Engineer: The target is a GNAT acetyltransferase domain-containing protein from Clostridium, possibly just one domain of it. Its sequence is MLSHKGTEAINADRLLLRRFELSDAYDMFKNWANDSEVTKFLSWKPHSSIEVTKEILEKWGNEYNNNIYNWAIELKEIGEVIGSICIVKLDEKNYSCEIGYCTSRIYWGKGIMSESLKAVIDYLFLK

The starting antibody Fv, numbered sequentially along each chain, is VH: EVQLVQSGAEVKKPGASVKVSCKASGYASNILWSYWVRQAPGQGLEWIGEINTYTGQTNFNEKFKSRATLTVDTSTSTAYLELSSLRSEDTAVYYCARGNSFKYWGQGTLVTVSS VL: DIQMTQSPSSLSASVGDRVTITCKASQNIDKFLAWFQQKPGKAPKGLIYSATKLHSGVPSRFSGSGSGTDFTLTISSLQPEDFATYYCQQNYELPPTFGQGTKVEIK

Modelled complex:
């Protein structure tokens, strides 16, 4: 049985993984959610306005009480939210999970996904 | 730390153009949005516009839209503001900033427009 | 455009005093408000973002509060280095706009 409960803050090397807050809407919208090149491989369309982003973050904020796994990826050096990592499916019996991940294009190929993934896997299975 | 270094002071005549540079070093080169703000002598802060340093997308204050041009040179991590058809009212310190919360600021560039 | 109105426009206080500066937005901006400090001859410096969050390296005597239209910057114990002009700024919608500033003078 895994000992973790939902989205708890995870401090990684360059990154702080934490719950989304409504005030993250500006970073999310400007850094990735409005970018069609980021969203073209995803199941959702780019956000047409910051109001769409705010609505999504309000919904996610209400869901944290149900122990969901959905982290904002904050880059500590600049204090901005640059992406998200979440658990789509979790199989506790087999110690496996399916991860959803998305970041601002400027950070593609810079090891952000690897650092985030390692931090989440360690949180879920090794702590 | 983020460093933003701007070009030196300029003196211009009315009707001329000025181009101010803002070079980012270190982590500043990985910050997506760059902003331009000015401050006339004894006055408050006024936002001019912004540029996405990756895509080149721009948004402008309507006041400056017809006269301002924002560009970025990614190879040097340098953003540029060009302001044309200068008037005496354009005398100000021009600042670049980076980060969505305007966390990081350049040292400012004084542009003096006088006949 | 969203107007940002600060009060007072200036104040004088002694070292150790609690100082409060207010900022009012002409419409609801949720918590999309920042506070900046500017010393004479220097660039502005970010203090607070998202109405209440301190930038790293900012002394804990600075705090922000408020949501919606009414916001407050508080300096719990004024220090000599806090002599400056303070600006609020909304980033809820374009164009971002600044308050007119509050000059804090040390007696």
């Amino acid at each position: 049985m895994l000992s973790h409960k939902g989205t708890e803050a995870i401090n990684a090397d360059r990154l702080l993984l934490r719950r989304f807050e409504l005030s993250d809407a500006y970073d999310m919208f400007k850094n990735w959610a409005n970018d069609s090149e980021v969203t073209k491989f995803l199941s959702w369309k780019p956000h047409s306005s910051i109001e769409v982003t705010k609505e999504i973050l309000e919904k996610w904020g209400n869901e944290y009480n149900n122990n969901i796994y959905n982290w904002a990826i904050e880059l500590k050096e600049i204090g901005e939210v640059i992406g998200s990592i979440c658990i789509v499916k979790l199989d506790e019996k087999n110690y496996s999970c399916e991860i959803g991940y998305c970041t601002s294009r400027i950070y593609w190929g810079k090891g952000i996904m690897s650092e985030s993934l390692k931090a989440v896997i360690d949180y879920l299975f090794l702590k | 730390e983020v460093q933003l270094v701007q070009s030196g002071a300029e003196v211009k005549k009315p009707g001329a153009s000025v181009k101010v540079s803002c070079k980012a070093s270190g982590y500043a080169s990985n910050i997506l949005w760059s902003y331009w703000v000015r401050q006339a002598p004894g006055q408050g802060l006024e936002w001019i516009g912004e540029i996405n340093t990756y895509t080149g997308q721009t948004n402008f204050n309507e006041k400056f839209k017809s006269r301002a041009t924002l560009t970025v040179d990614t190879s040097t991590s340098t953003a540029y503001l060009e302001l044309s058809s200068l008037r005496s009212e354009d005398t100000a310190v021009y600042y670049c900033a980076r980060g969505n919360s305007f966390k990081y600021w350049g040292q400012g560039t004084l542009v003096t427009v006088s006949s | 455009d969203i107007q940002m109105t600060q009060s007072p426009s200036s104040l004088s206080a002694s070292v150790g005093d609690r100082v409060t500066i207010t900022c009012k937005a002409s419409q609801n901006i949720d918590k999309f408000l920042a506070w900046f400090q500017q010393k004479p001859g220097k660039a502005p410096k970010g203090l607070i973002y998202s109405a209440t969050k301190l930038h790293s390296g900012v002394p804990s005597r600075f705090s922000g509060s408020g949501s919606g239209t009414d916001f407050t910057l508080t300096i719990s114990s004024l220090q000599p280095e806090d002599f400056a002009t303070y600006y609020c700024q909304q980033n809820y919608e374009l164009p971002p706009t600044f308050g007119q500033g509050t000059k804090v003078e040390i007696k």

Where does it sit?

Analyst: Across the target's helical residues around Y26, K30, K54 and I106, and the loop holding E77 and I78. Every structure and outcome here comes from computed predictions of the interface, not from measured affinity.

Engineer: What does the first round do, with light D30N in CDR-L1?

Analyst: Predicted affinity falls, so the start remains the running best. The aspartate has no consistent target contact, and with neutral asparagine the model cannot place the antibody reliably. The contacts don't explain why.

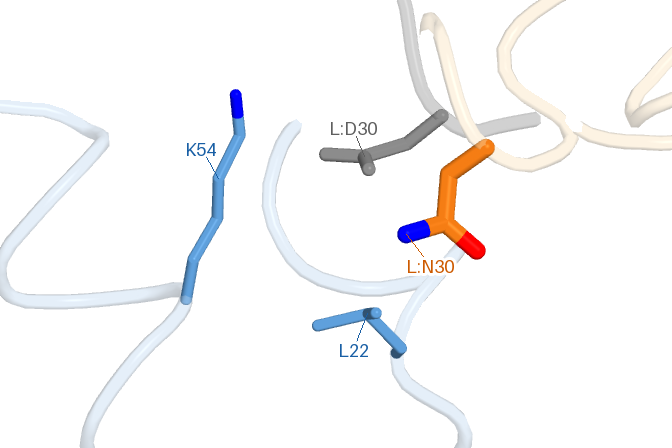
Light D30N near target L22 and K54, with the old side chain gray, the new one orange and target residues blue. Only one of the repeated predictions is pictured each time, with dashes for its possible hydrogen bonds; some don't hold up in repeat predictions, and the text doesn't count them.

Engineer: And light D30N together with heavy T53I in CDR-H2?

Analyst: Predicted binding is essentially unchanged, and neither replacement is kept. Heavy position 53 only grazes target I106 either way, while light N30 brushes target L22. Losing that negative charge is apparently not always costly.

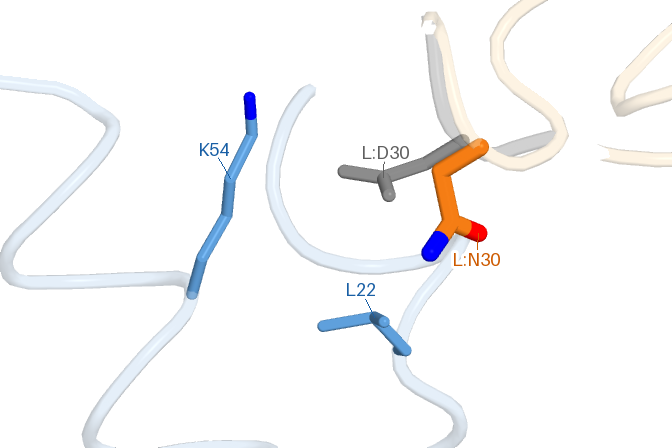
Light D30N with target L22 and K54.

Engineer: What about heavy S29A and N30A in CDR-H1?

Analyst: The pair ranks level with the start, which stays. Heavy A29 gains a faint touch on target I106, and light F32 loses target A25. Heavy position 30 keeps its hydrogen bond to target Y107, since that bond uses the antibody's backbone, which alanine also supplies.

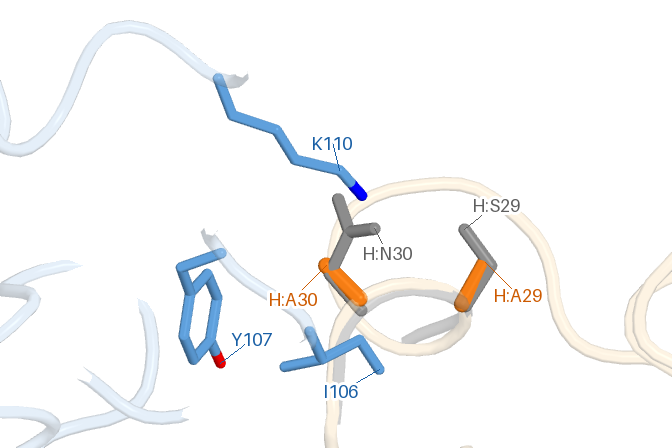
Heavy N30A and S29A with target I106, Y107 and K110.

Engineer: How do heavy Y54L in CDR-H2 and light Y92T in CDR-L3 fare?

Analyst: Predicted affinity rises, making this the running best. Heavy L54 still rests against target R105 but gives up the tyrosine's contact with target I106. Light T92 only skims target K54, where tyrosine packed and hydrogen-bonded. These thinner contacts don't explain the gain, and neither replacement can be credited alone.

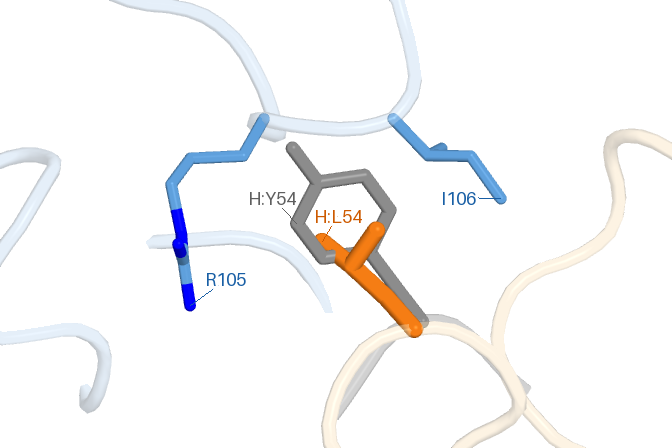
Heavy Y54L with target R105 and I106.

Engineer: Next, heavy L32A in CDR-H1 with light D30G?

Analyst: That design is far less likely to bind, by the model, and is dropped. In the running best, heavy L32 lies against target N31 and I106, and light D30 now forms a salt bridge with target K54. The variant has no dependable placement. Lost hydrophobic bulk, lost charge or both could be responsible.

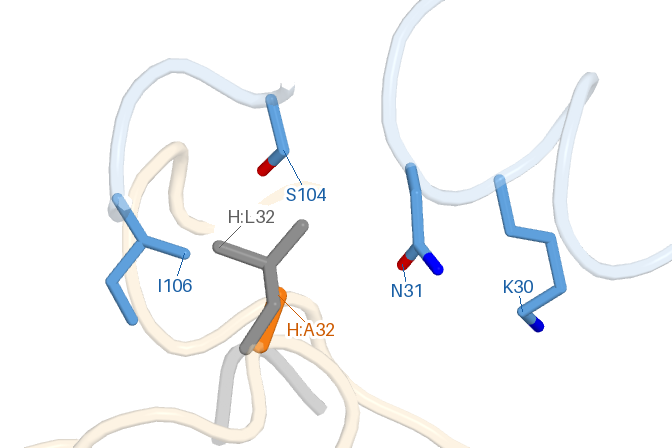
Heavy L32A with target K30, N31, S104 and I106.

Engineer: What happens with heavy I31W and W33Q, both in CDR-H1?

Analyst: They are computed to be strongly unfavorable, so neither carries forward. Heavy I31 sits against target I78, while heavy W33 lies along target K30 and hydrogen-bonds to its backbone. Afterward the model finds no convincing arrangement. Tryptophan may crowd the first position, or glamine-sized bulk may be too little to replace the broad ring at the second.

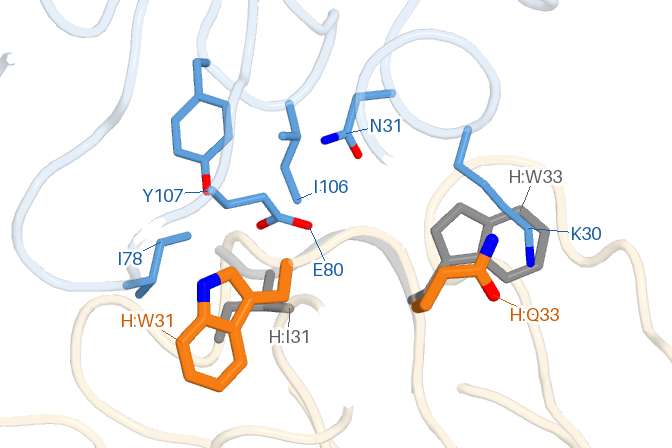
Heavy I31W and W33Q with target K30, N31, I78, E80, I106 and Y107.

Engineer: And arginines, as heavy L32R and light D30R?

Analyst: Predicted binding is greatly reduced, and the running best stands. No reliable complex emerges to replace the leucine's packing and the aspartate's salt bridge. One arginine would plausibly bring charge against hydrophobic target I106, and the other would face the like charge of target K54. Their effects can't be separated.

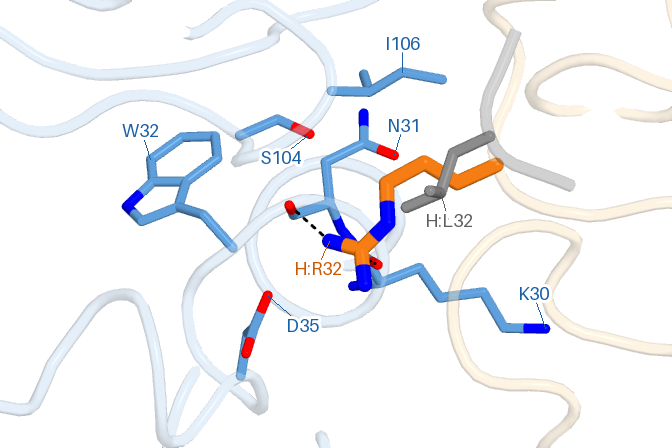
Heavy L32R with target K30, N31, W32, D35, S104 and I106.

Engineer: What does heavy G99N do in CDR-H3?

Analyst: It ranks higher and joins the running best. Glycine scarcely reaches target E80. Asparagine fits against that residue and hydrogen-bonds both to it and to the backbone of target I78. As the only replacement this round, it earns the credit, probably because its amide satisfies polar groups that glycine cannot reach.

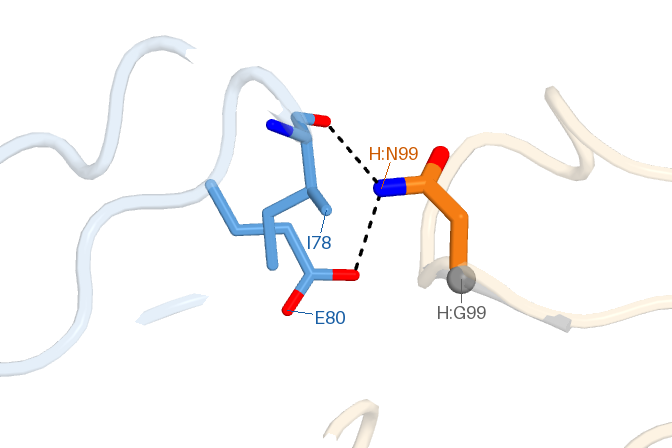
Heavy G99N with target I78 and E80.

Engineer: How about heavy I31L with heavy K103R in CDR-H3?

Analyst: Predicted affinity holds about steady, and both are left behind. Leucine meets target I78 as isoleucine does, and arginine, like lysine, only brushes target E77 and I78. Similar chemistry gives similar contacts.

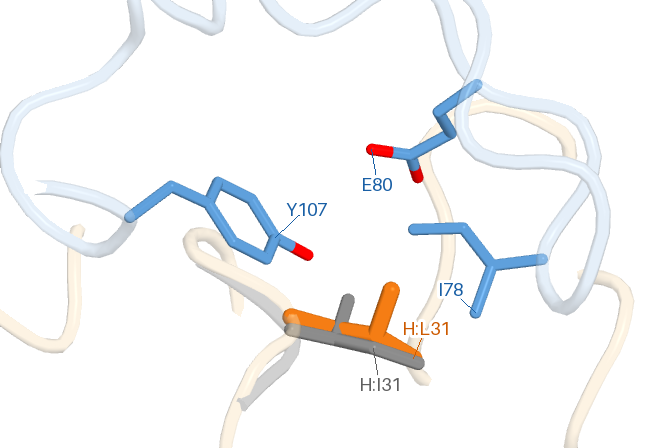
Heavy I31L with target I78, E80 and Y107.

Engineer: What comes of heavy N30P with light N91G in CDR-L3?

Analyst: The ranking hardly moves, so the running best stays. Proline keeps the backbone bond to target Y107 and trades the asparagine's hydrogen bond with target K110 for packing against target I106, Y107 and K110. Light G91 loses most of the contact with target Y26.

Elsewhere, the backbones of heavy A28 and S29 bond to target E77 as heavy Y27 leaves it, and heavy N100 adds a bond to target E80. Gains and losses may cancel.

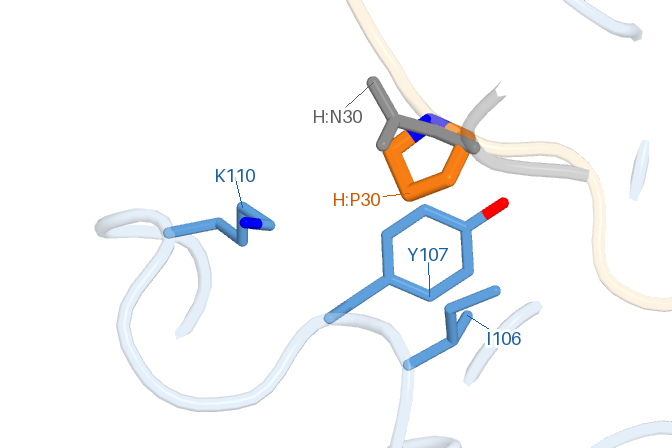
Heavy N30P with target I106, Y107 and K110.

Engineer: And light N91L by itself?

Analyst: It is computed to be roughly neutral and isn't adopted. Leucine leans on target Y26 just as asparagine does, which suggests that this contact doesn't need the amide.

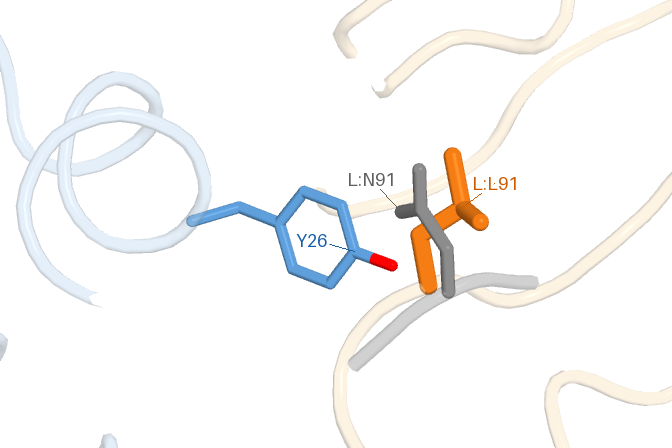
Light N91L with target Y26.

Engineer: What about heavy S29V with light T92Y, returning the tyrosine?

Analyst: Predicted binding is improved, and both enter the running best. Heavy V29 lightly touches target I106, where serine has no lasting contact. Light T92, which by now hydrogen-bonds to target K54, gives way to a tyrosine that lies against that lysine and bonds to it through the antibody's backbone.

Meanwhile heavy K103 bonds to the backbone of target E77, light F32 reaches target L22, and light framework Y49 bonds to target E74. The links from heavy N30 to target K110 and from light D30 to target K54 disappear. The interface seems to resettle, and the credit can't be assigned to either replacement.

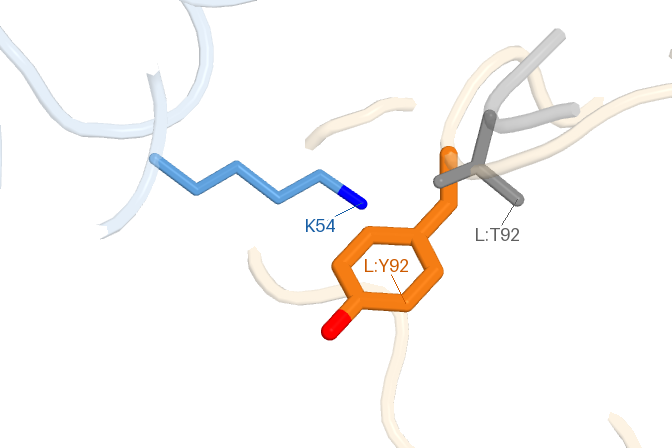
Light T92Y with target K54.

Engineer: How does heavy Y27A in CDR-H1 fare?

Analyst: Predicted affinity falls, so the tyrosine stays. Its ring spans target L75, E77 and I78, whereas alanine reaches only E77. Uncovering the hydrophobic leucine and isoleucine is the likely cost.

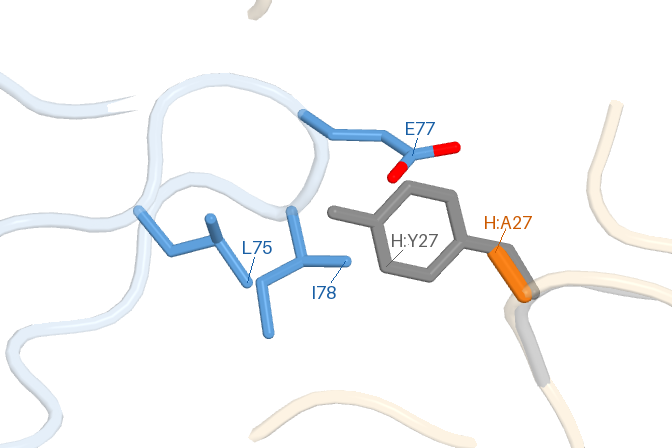
Heavy Y27A with target L75, E77 and I78.

Engineer: And light N91D with light Y92G?

Analyst: The pair ranks lower and is set aside. Light D91 still contacts target Y26, but light G92 only grazes target I50 and K54, losing the tyrosine's packing and backbone bond. Light D30 regains its salt bridge, while light F32 loses target L22 and light Y49 loses target E74 and G79. The missing ring may matter, though so may the new charge.

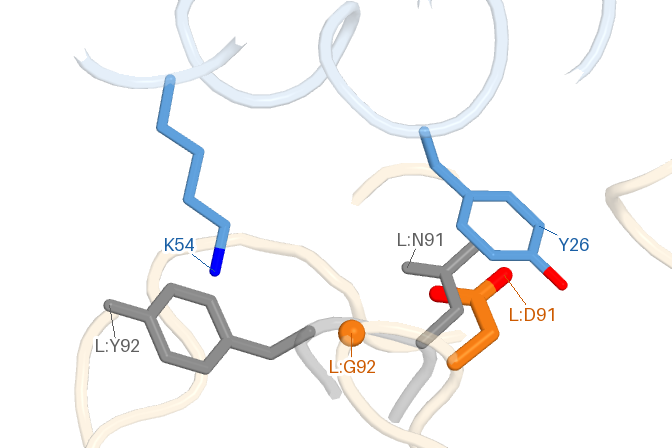
Light Y92G and N91D with target Y26 and K54.

Engineer: Which design comes out best overall?

Analyst: The one with heavy S29V, Y54L and G99N, and the light chain back at its starting sequence. It ranks far higher than the start, though its predicted interface is only moderately confident. It reads VH: EVQLVQSGAEVKKPGASVKVSCKASGYAVNILWSYWVRQAPGQGLEWIGEINTLTGQTNFNEKFKSRATLTVDTSTSTAYLELSSLRSEDTAVYYCARNNSFKYWGQGTLVTVSS VL: DIQMTQSPSSLSASVGDRVTITCKASQNIDKFLAWFQQKPGKAPKGLIYSATKLHSGVPSRFSGSGSGTDFTLTISSLQPEDFATYYCQQNYELPPTFGQGTKVEIK

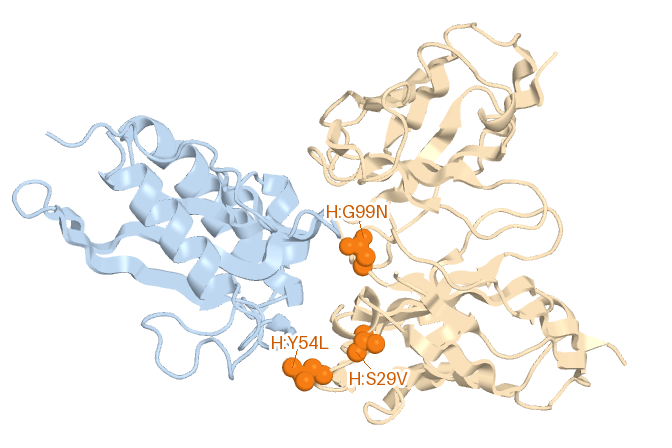
The whole final complex, target pale blue and binder pale orange, with side chains that differ from the start as orange spheres.

Engineer: So what does this target want from a binder?

Analyst: The predictions favor amides in CDR-H3, with heavy N99 bonding to target I78 and E80, and heavy N100 to target D27, N31 and E80. They also favor a large side chain like tyrosine at heavy 27, covering target L75 and I78. Positions 99 and 27 each have support from a lone replacement.

Less directly, they favor aliphatic residues at heavy 31 and 32, against target I78 and I106, and heavy W33 along target K30. Light Y92 against target K54 belongs to the best design, though threonine also serves there in an earlier running best. Heavy E50 pairing with target K30, heavy Y104 on target I78 and light F32 on target Y26 complete the modelled core, but go untested.

Heavy 30 and light 91 appear tolerant. The predictions argue against trimming heavy Y27, pairing heavy I31W with W33Q or light N91D with Y92G, and shrinking or positively charging heavy L32 and light D30 together.